The target is a Rieske (2Fe-2S) protein from Alicyclobacillaceae, or possibly one domain of it. The site in question spans several strands and their neighbouring loops, and the binder is a helical protein of 79 residues. All structures and outcomes here are computed rather than measured.

Target: MSTPLLAPVMVPVCPVDELPPGRRLLIEADRLQIVITNVDGRLYAFRNVCPHQGAPLMCGPITGTMVASAPHQYEYGCDNEIVRCPLHGWEFHMATGKSVAQRDTVSIKTYPVETNAEHILIQLPRQPENFAVHSAR

Starting binder: MSKEEEIEEYVENFLKGLESDRKRYKKIMKDLKKDKKKEGDGNKKINRSIREVSKFYKKLYKKSIEAFFGLIEDILESN

Computed backbone of the complex, before any changes:
Amino acid sequence: MSTPLLAPVMVPVCPVDELPPGRRLLIEADRLQIVITNVDGRLYAFRNVCPHQGAPLMCGPITGTMVASAPHQYEYGCDNEIVRCPLHGWEFHMATGKSVAQRDTVSIKTYPVETNAEHILIQLPRQPENFAVHSAR
Amino acid sequence: MSKEEEIEEYVENFLKGLESDRKRYKKIMKDLKKDKKKEGDGNKKINRSIREVSKFYKKLYKKSIEAFFGLIEDILESN
């Protein structure tokens, strides 16, 4: 088995000051659409596709969720860690891509994000031929 | 697919998502109110859970509606 030319790469997204807390950008890397967002100083990147029926996640609310703490007891938790499908209401952890609900068999694809002194960078599976960053909403 | 067909599909899916949220809310509140009756009205943890669930779903419905209208606006403005 050979290591493909598709080894993961770090691709610059934008200067650090162009993704302040509360902002989202849409990355187009070849055919991939990836949301990158800064939530309270935490950077997340995930595919712009809800796996259920393909709805774009770029518009999805970011909130916490109700977490069961004991039988029939619930607490608000995971504050600003959950992205929600704007059409179907499915909830996903932005850090891991895992669904919040136990019955969900799908997840969203996430991408590692790093910051150096000047830029925010995203790890992609290979160097894209076409790369663009869009501000939406 | 036409803009009209895409919007119709989005409306149908949005309404299904709202109903799923409503069913989850109703189930949680039913269970909490049953526990409140059994444990007594003064149980602070159960009362807090009732308030937090209500607060969360109210906020969630508002955000979900705003996001849905944003998607519809995007379709209508696309050309």
């Amino acid at each position: 088995m050979s290591t493909p030319l598709l080894a993961p790469v770090m691709v610059p997204v934008c200067p650090v000051d162009e993704l302040p807390p509360g902002r989202r950008l849409l990355i187009e890397a070849d055919r991939l659409q990836i949301v990158i967002t800064n939530v309270d100083g935490r950077l997340y990147a995930f595919r712009n596709v809800c796996p259920h029926q393909g709805a774009p996640l770029m518009c999805g609310p970011i909130t916490g969720t109700m977490v069961a703490s004991a039988p029939h007891q619930y607490e608000y938790g995971c504050d600003n860690e959950i992205v929600r499908c704007p059409l179907h209401g499915w909830e996903f952890h932005m850090a891991t891509g895992k669904s919040v609900a136990q019955r969900d068999t799908v997840s969203i694809k996430t991408y590692p994000v790093e910051t150096n002194a000047e830029h925010i960078l995203i790890q992609l599976p290979r160097q894209p031929e076409n790369f663009a960053v869009h501000s939406a909403r | 697919m036409s803009k009209e067909e895409e919007i119709e599909e989005y409306v149908e899916n949005f309404l299904k998502g709202l109903e799923s949220d409503r069913k989850r809310y109703k189930k949680i509140m039913k269970d909490l109110k049953k526990d409140k009756k059994k444990e007594g009205d003064g149980n602070k943890k159960i009362n807090r859970s009732i308030r937090e669930v209500s607060k969360f779903y109210k906020k969630l419905y508002k955000k979900s509606i705003e996001a849905f209208f944003g998607l519809i606006e995007d379709i209508l403005e696309s050309n």

The target's strands present M66, Y74, Y76, R84 and E91, and its loops P56, P61, H72, L87 and H88. Each design is built on and compared with the incumbent, the best binder so far.

## Design 1

Scoring D to W at position 21, I to S at 28 and L to Y at 32 suggests poorer binding. No reliable pose emerges. Previously, binder D21 forms a salt bridge with target R84, while I28 and L32 lie against target Y74. Tryptophan cannot pair charges, and serine offers little nonpolar surface.

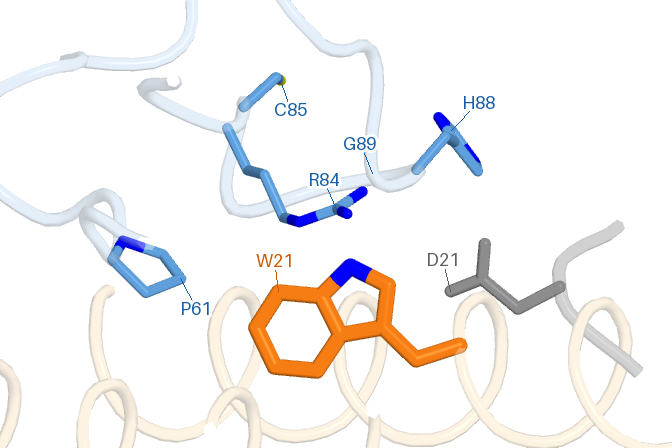
D to W at position 21 near target R84 and H88, with the old side chain gray, the new one orange and target residues blue. Only one of the repeated predictions is pictured each time, with dashes for its possible hydrogen bonds; a bond that most other predictions lack is treated as absent in the text.

## Design 2

With F to L at position 14, L to E at 60 and E to F at 73, the binder is predicted to bind more loosely. Its placement becomes uncertain. Originally, binder F14 grazes target L87, L60 rests against target R84, and E73 has no lasting contact. Glutamate near arginine looks attractive, but leucine's nonpolar surface may matter more here.

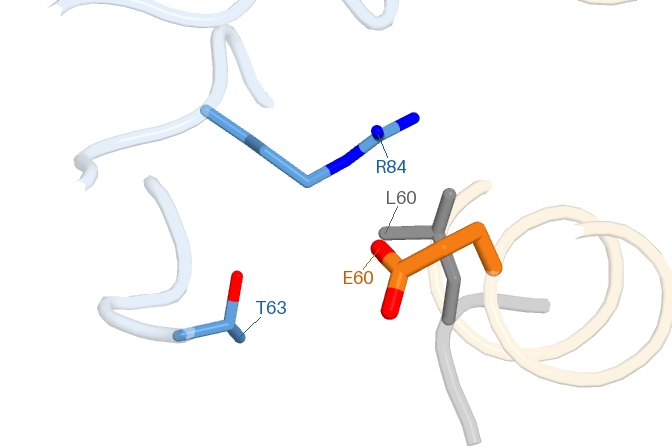
L to E at position 60, with target T63 and R84.

## Design 3

In the variant with Y to Q at position 10, D to I at 21 and G to S at 70, the predicted interaction is preserved. The pose shifts: position 10 leaves target L87, position 21 loses target R84, and S70 meets target R137. New hydrogen bonds to target Y76 and a salt bridge to target D79 may compensate. The incumbent stays.

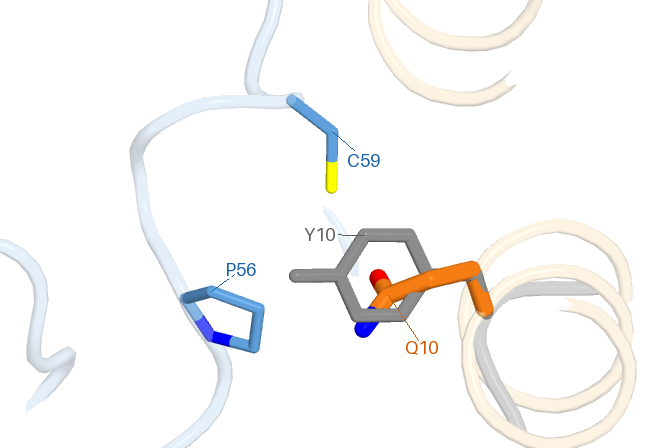
Y to Q at position 10 near target P56 and C59, with the old binder laid onto the new pose.

## Design 4

For E to R at position 52, F to R at 56 and E to L at 73, the takeaway is that predicted binding deteriorates. The model finds no convincing arrangement. In the incumbent, binder F56 covers target T65, M66 and Y76, with E52 at the fringe. Arginine's charge plausibly suits this largely nonpolar patch poorly.

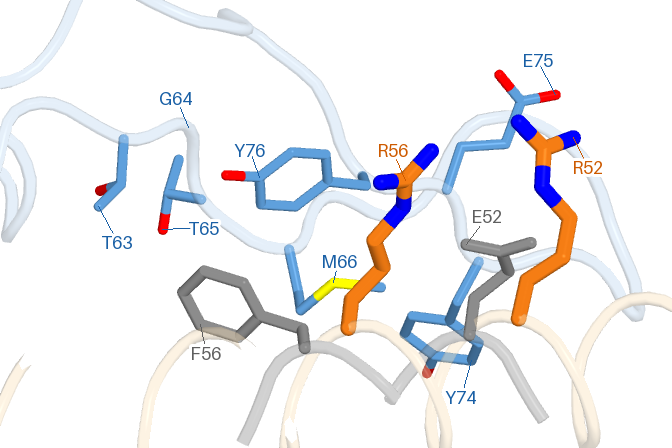
F to R at position 56 and E to R at 52, with target T65, M66 and Y76.

## Design 5

Scoring N to D at position 13 and L to M at 32 suggests better binding. Position 13 trades a hydrogen bond with target Q53 for one with target H88, and also touches L87. Flexible M32 keeps target Y74 but releases H72, while binder D31 gains hydrogen bonds to both rings. Either swap could be responsible, and both enter the new incumbent.

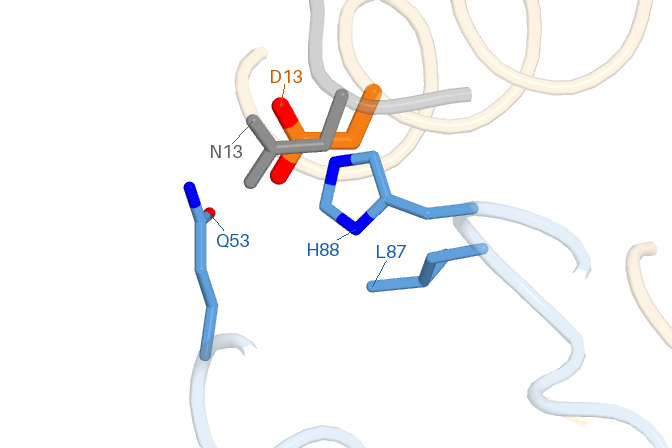
N to D at position 13, with target Q53, L87 and H88.

## Design 6

With D to E at position 31, K to L at 63 and G to K at 70, the binder is expected to bind more tightly. E31 keeps the hydrogen bond to target Y74, while binder D35 takes over the one to H72. L63 drops target T63 but stays against P61, a nonpolar ring that should suit leucine. K70 leans on target C59, which glycine only brushed. Although binder D13 loses its hydrogen bond, all three swaps carry forward.

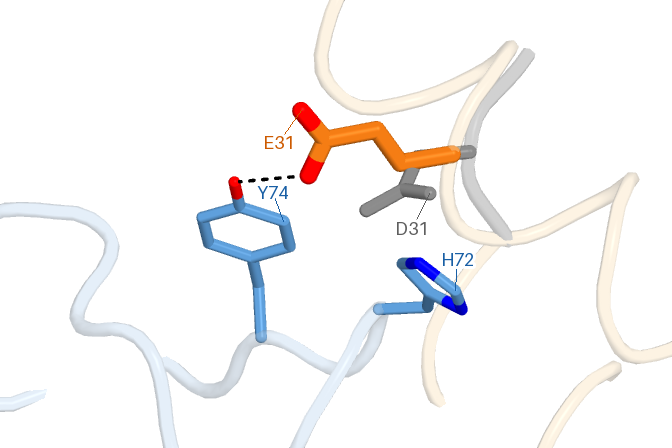
D to E at position 31, with target H72 and Y74.

## Design 7

In the variant with F to Y at position 56, Y to L at 57 and K to R at 70, the modelled interaction weakens. Y56 keeps phenylalanine's contacts and adds hydrogen bonds to target E91 and the G64 backbone. However, position 57 loses its light touch on target M66, and R70 sits near the like charge of target R137. Repulsion, or the cost of burying a hydroxyl, may outweigh the new bonds.

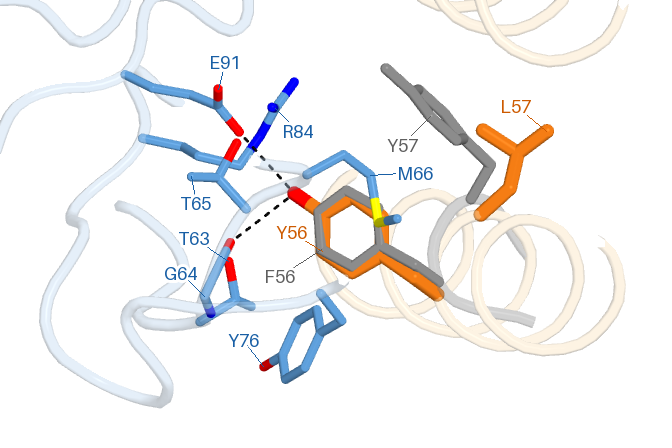
F to Y at position 56 and Y to L at 57, with target G64, M66 and E91.

## Design 8

For R to L at position 24 and L to S at 71, predicted binding deteriorates sharply. No dependable pose remains. In the incumbent, binder R24 pairs with target E91, despite the nearby positive R84, and L71 nestles against target P56 and L87. The swaps remove a salt bridge and a hydrophobic contact together, so their costs cannot be separated.

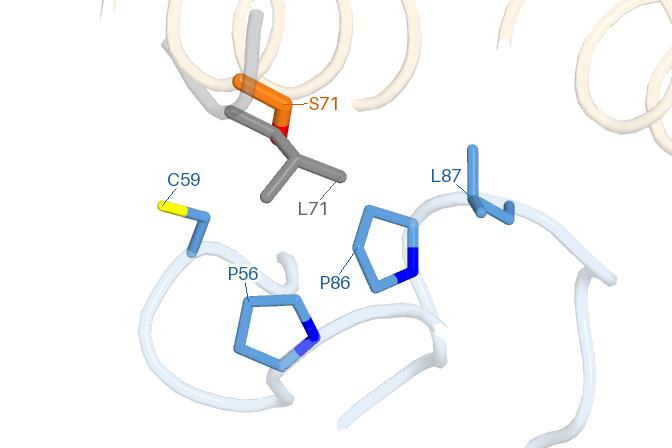
L to S at position 71, with target P56, P86 and L87.

## Design 9

Scoring A to Q at position 67, L to V at 71 and D to N at 74 suggests much poorer binding. The binder has no clear placement. Beforehand, its small A67 sits against target P61, and D74 skims target C59. Glutamine may crowd the proline, while valine, like serine, may be too short to replace L71 against target P56 and L87.

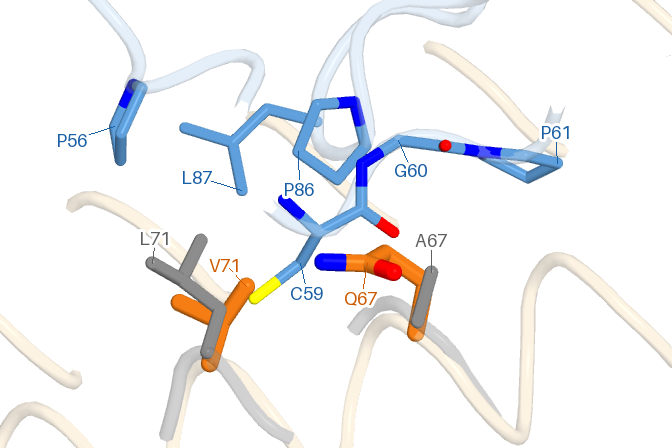
A to Q at position 67 and L to V at 71 near target P56, P61 and L87, with the variant laid onto the earlier pose.

## Design 10

With E to D at position 31 and I to L at 50, the binder is predicted to bind much like the incumbent, which stays. The shorter acid loses target H72 but still hydrogen bonds to Y74, and position 50 stays off the interface. This reversal hints that design 6 owes its gain mainly to its other swaps.

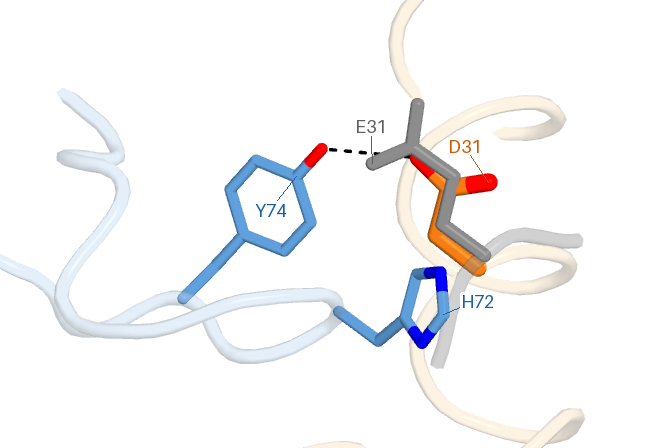
E to D at position 31, with target H72 and Y74.

## Design 11

In the variant with R to Y at position 22 and D to E at 35, the computed interaction is preserved. Neither residue at 22 holds a contact. The longer E35 gives up the hydrogen bond to target H72 and touches Q73, while binder S49 and E52 gain hydrogen bonds to the target backbone. The exchange seems even, and neither swap is kept.

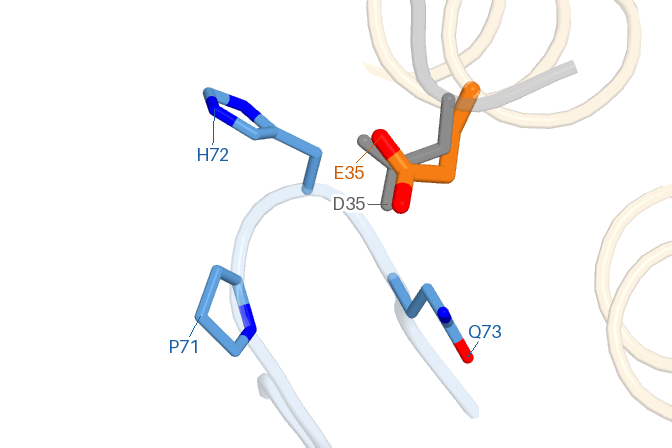
D to E at position 35, with target H72 and Q73.

## Design 12

For F to N at position 56, L to F at 60 and L to K at 63, predicted binding falls steeply. N56 keeps target M66 and Y76 but loses G64 and T65. F60 spreads beyond target R84 into that patch, and K63 regains target T63. A ring at 60 apparently cannot stand in for one at 56, though undoing the leucine at 63 may also hurt.

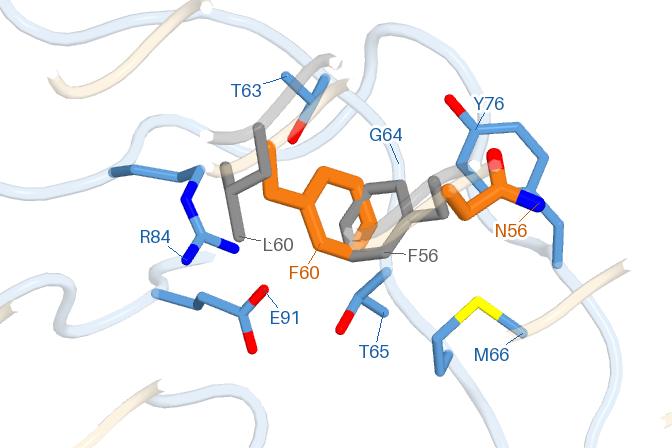
L to F at position 60 and F to N at 56, with target T65, M66, Y76 and R84.

## Design 13

Scoring I to W at position 28 and V to F at 53 suggests poorer binding. W28 adds target M66 to its Y74 contact, F53 stays on M66 as valine did, and binder D35 loses its hydrogen bond to target H72. The contacts offer no clear explanation, though the bulky rings may crowd each other.

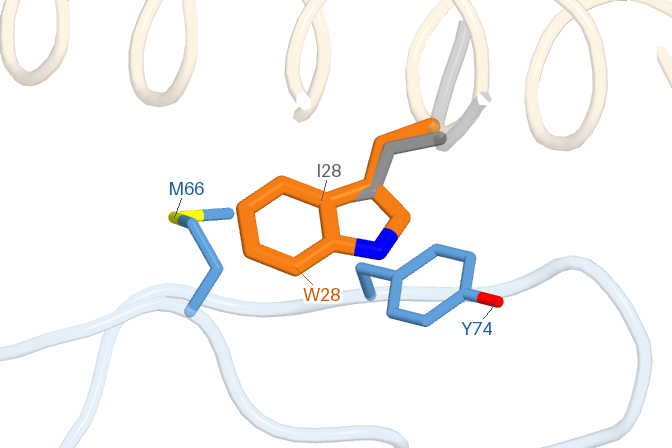
I to W at position 28, with target M66 and Y74.

## Design 14

With L to N at position 60 and F to M at 68, the binder is expected to bind far more loosely. N60 remains against target R84 and adds a hydrogen bond, while M68 touches target L87 as phenylalanine did. Binder E31 and E52 lose packing against target Y74 and Y76, respectively. Burying a polar amide, or losing the rigid ring, could explain the drop.

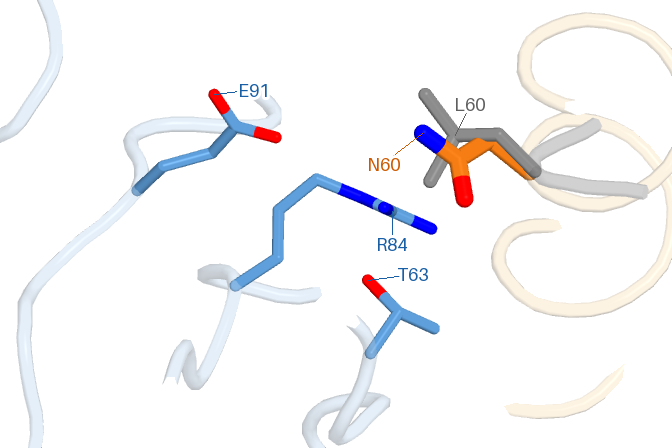
L to N at position 60, with target T63, R84 and E91.

## Design 15

In the variant with E to L at position 52, L to V at 60 and S to D at 64, the predicted interaction strengthens. Where serine hardly reached target R84, D64 forms a salt bridge, and compact V60 keeps a nonpolar contact with the same arginine. L52 only grazes target Y76, which glutamate lay against, and binder E31 loses target Y74. The new charge pair is a plausible but unisolated cause. All three swaps join the incumbent.

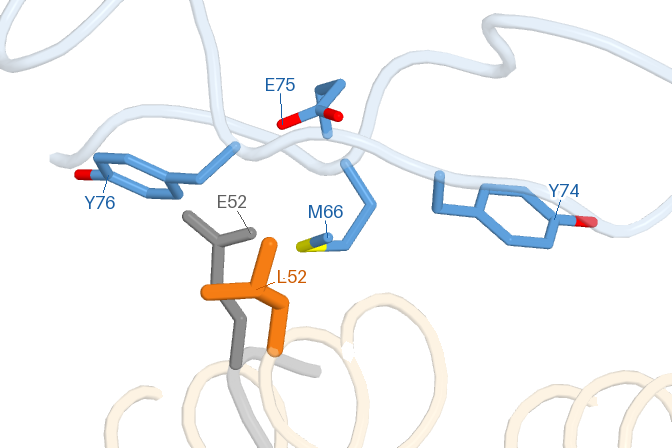
E to L at position 52, with target M66, Y74, E75 and Y76.

## Design 16

For F to H at position 14, S to Y at 49 and F to M at 68, predicted binding deteriorates greatly. No trustworthy pose is found. In the incumbent, both phenylalanines press against target L87, and S49 tucks beside target Q73, hydrogen bonding to the Y74 backbone. The swaps may disrupt the hydrophobic cluster and overfill serine's niche.

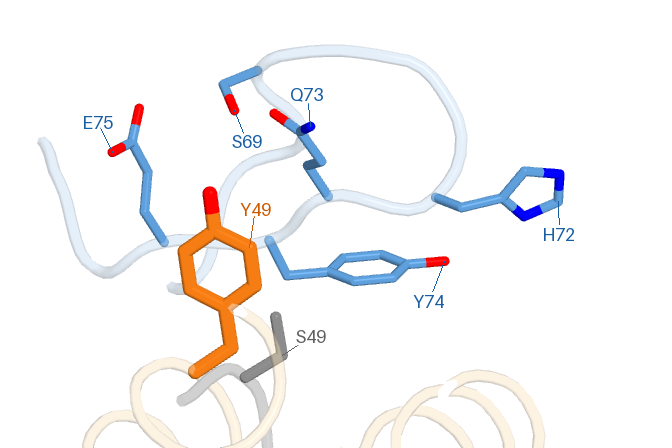
S to Y at position 49, with target Q73, Y74 and E75.

## The resulting binder

The overall best is design 15, combining the swaps from designs 5, 6 and 15. Its modelled interface is confident, and its predicted binding far better than the start's.

Final binder: MSKEEEIEEYVEDFLKGLESDRKRYKKIMKEMKKDKKKEGDGNKKINRSIRLVSKFYKKVYKLDIEAFFKLIEDILESN

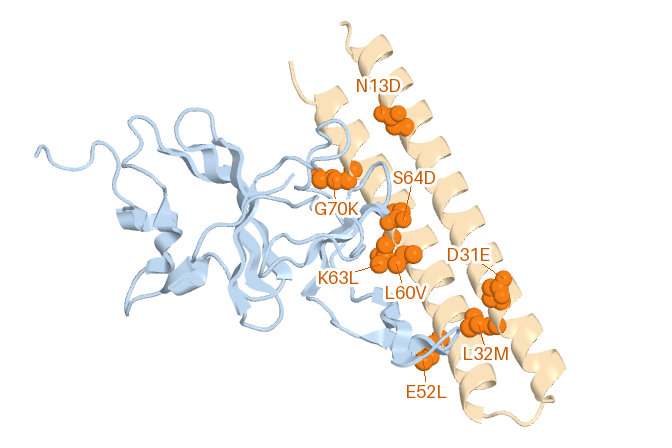
The whole final complex, with the target pale blue, the binder pale orange and side chains that differ from the start as orange spheres.

Because swaps come in groups, lessons about single positions are inferences. The predictions favor a hydrophobic cluster around target L87, built from binder F14, F68 and a full-length leucine at 71 that also reaches target P56. They favor phenylalanine at 56 over target T65, M66 and Y76, moderate nonpolar side chains at 28, 32 and 53 around target Y74, and leucine at 63 and alanine at 67 against target P61.

Around target R84, the favored arrangement is valine or leucine at 60 with aspartates at 21 and 64, though the one at 21 appears replaceable. At the edges, it is aspartate at 13 by target H88, either acid at 31 and 35, serine at 49, and lysine at 70 by target C59. The predictions disfavor polar groups at 56 or 60, shorter residues at 71, and added bulk at 28, 49, 53, 60 or 67, even where a swap brings new contacts.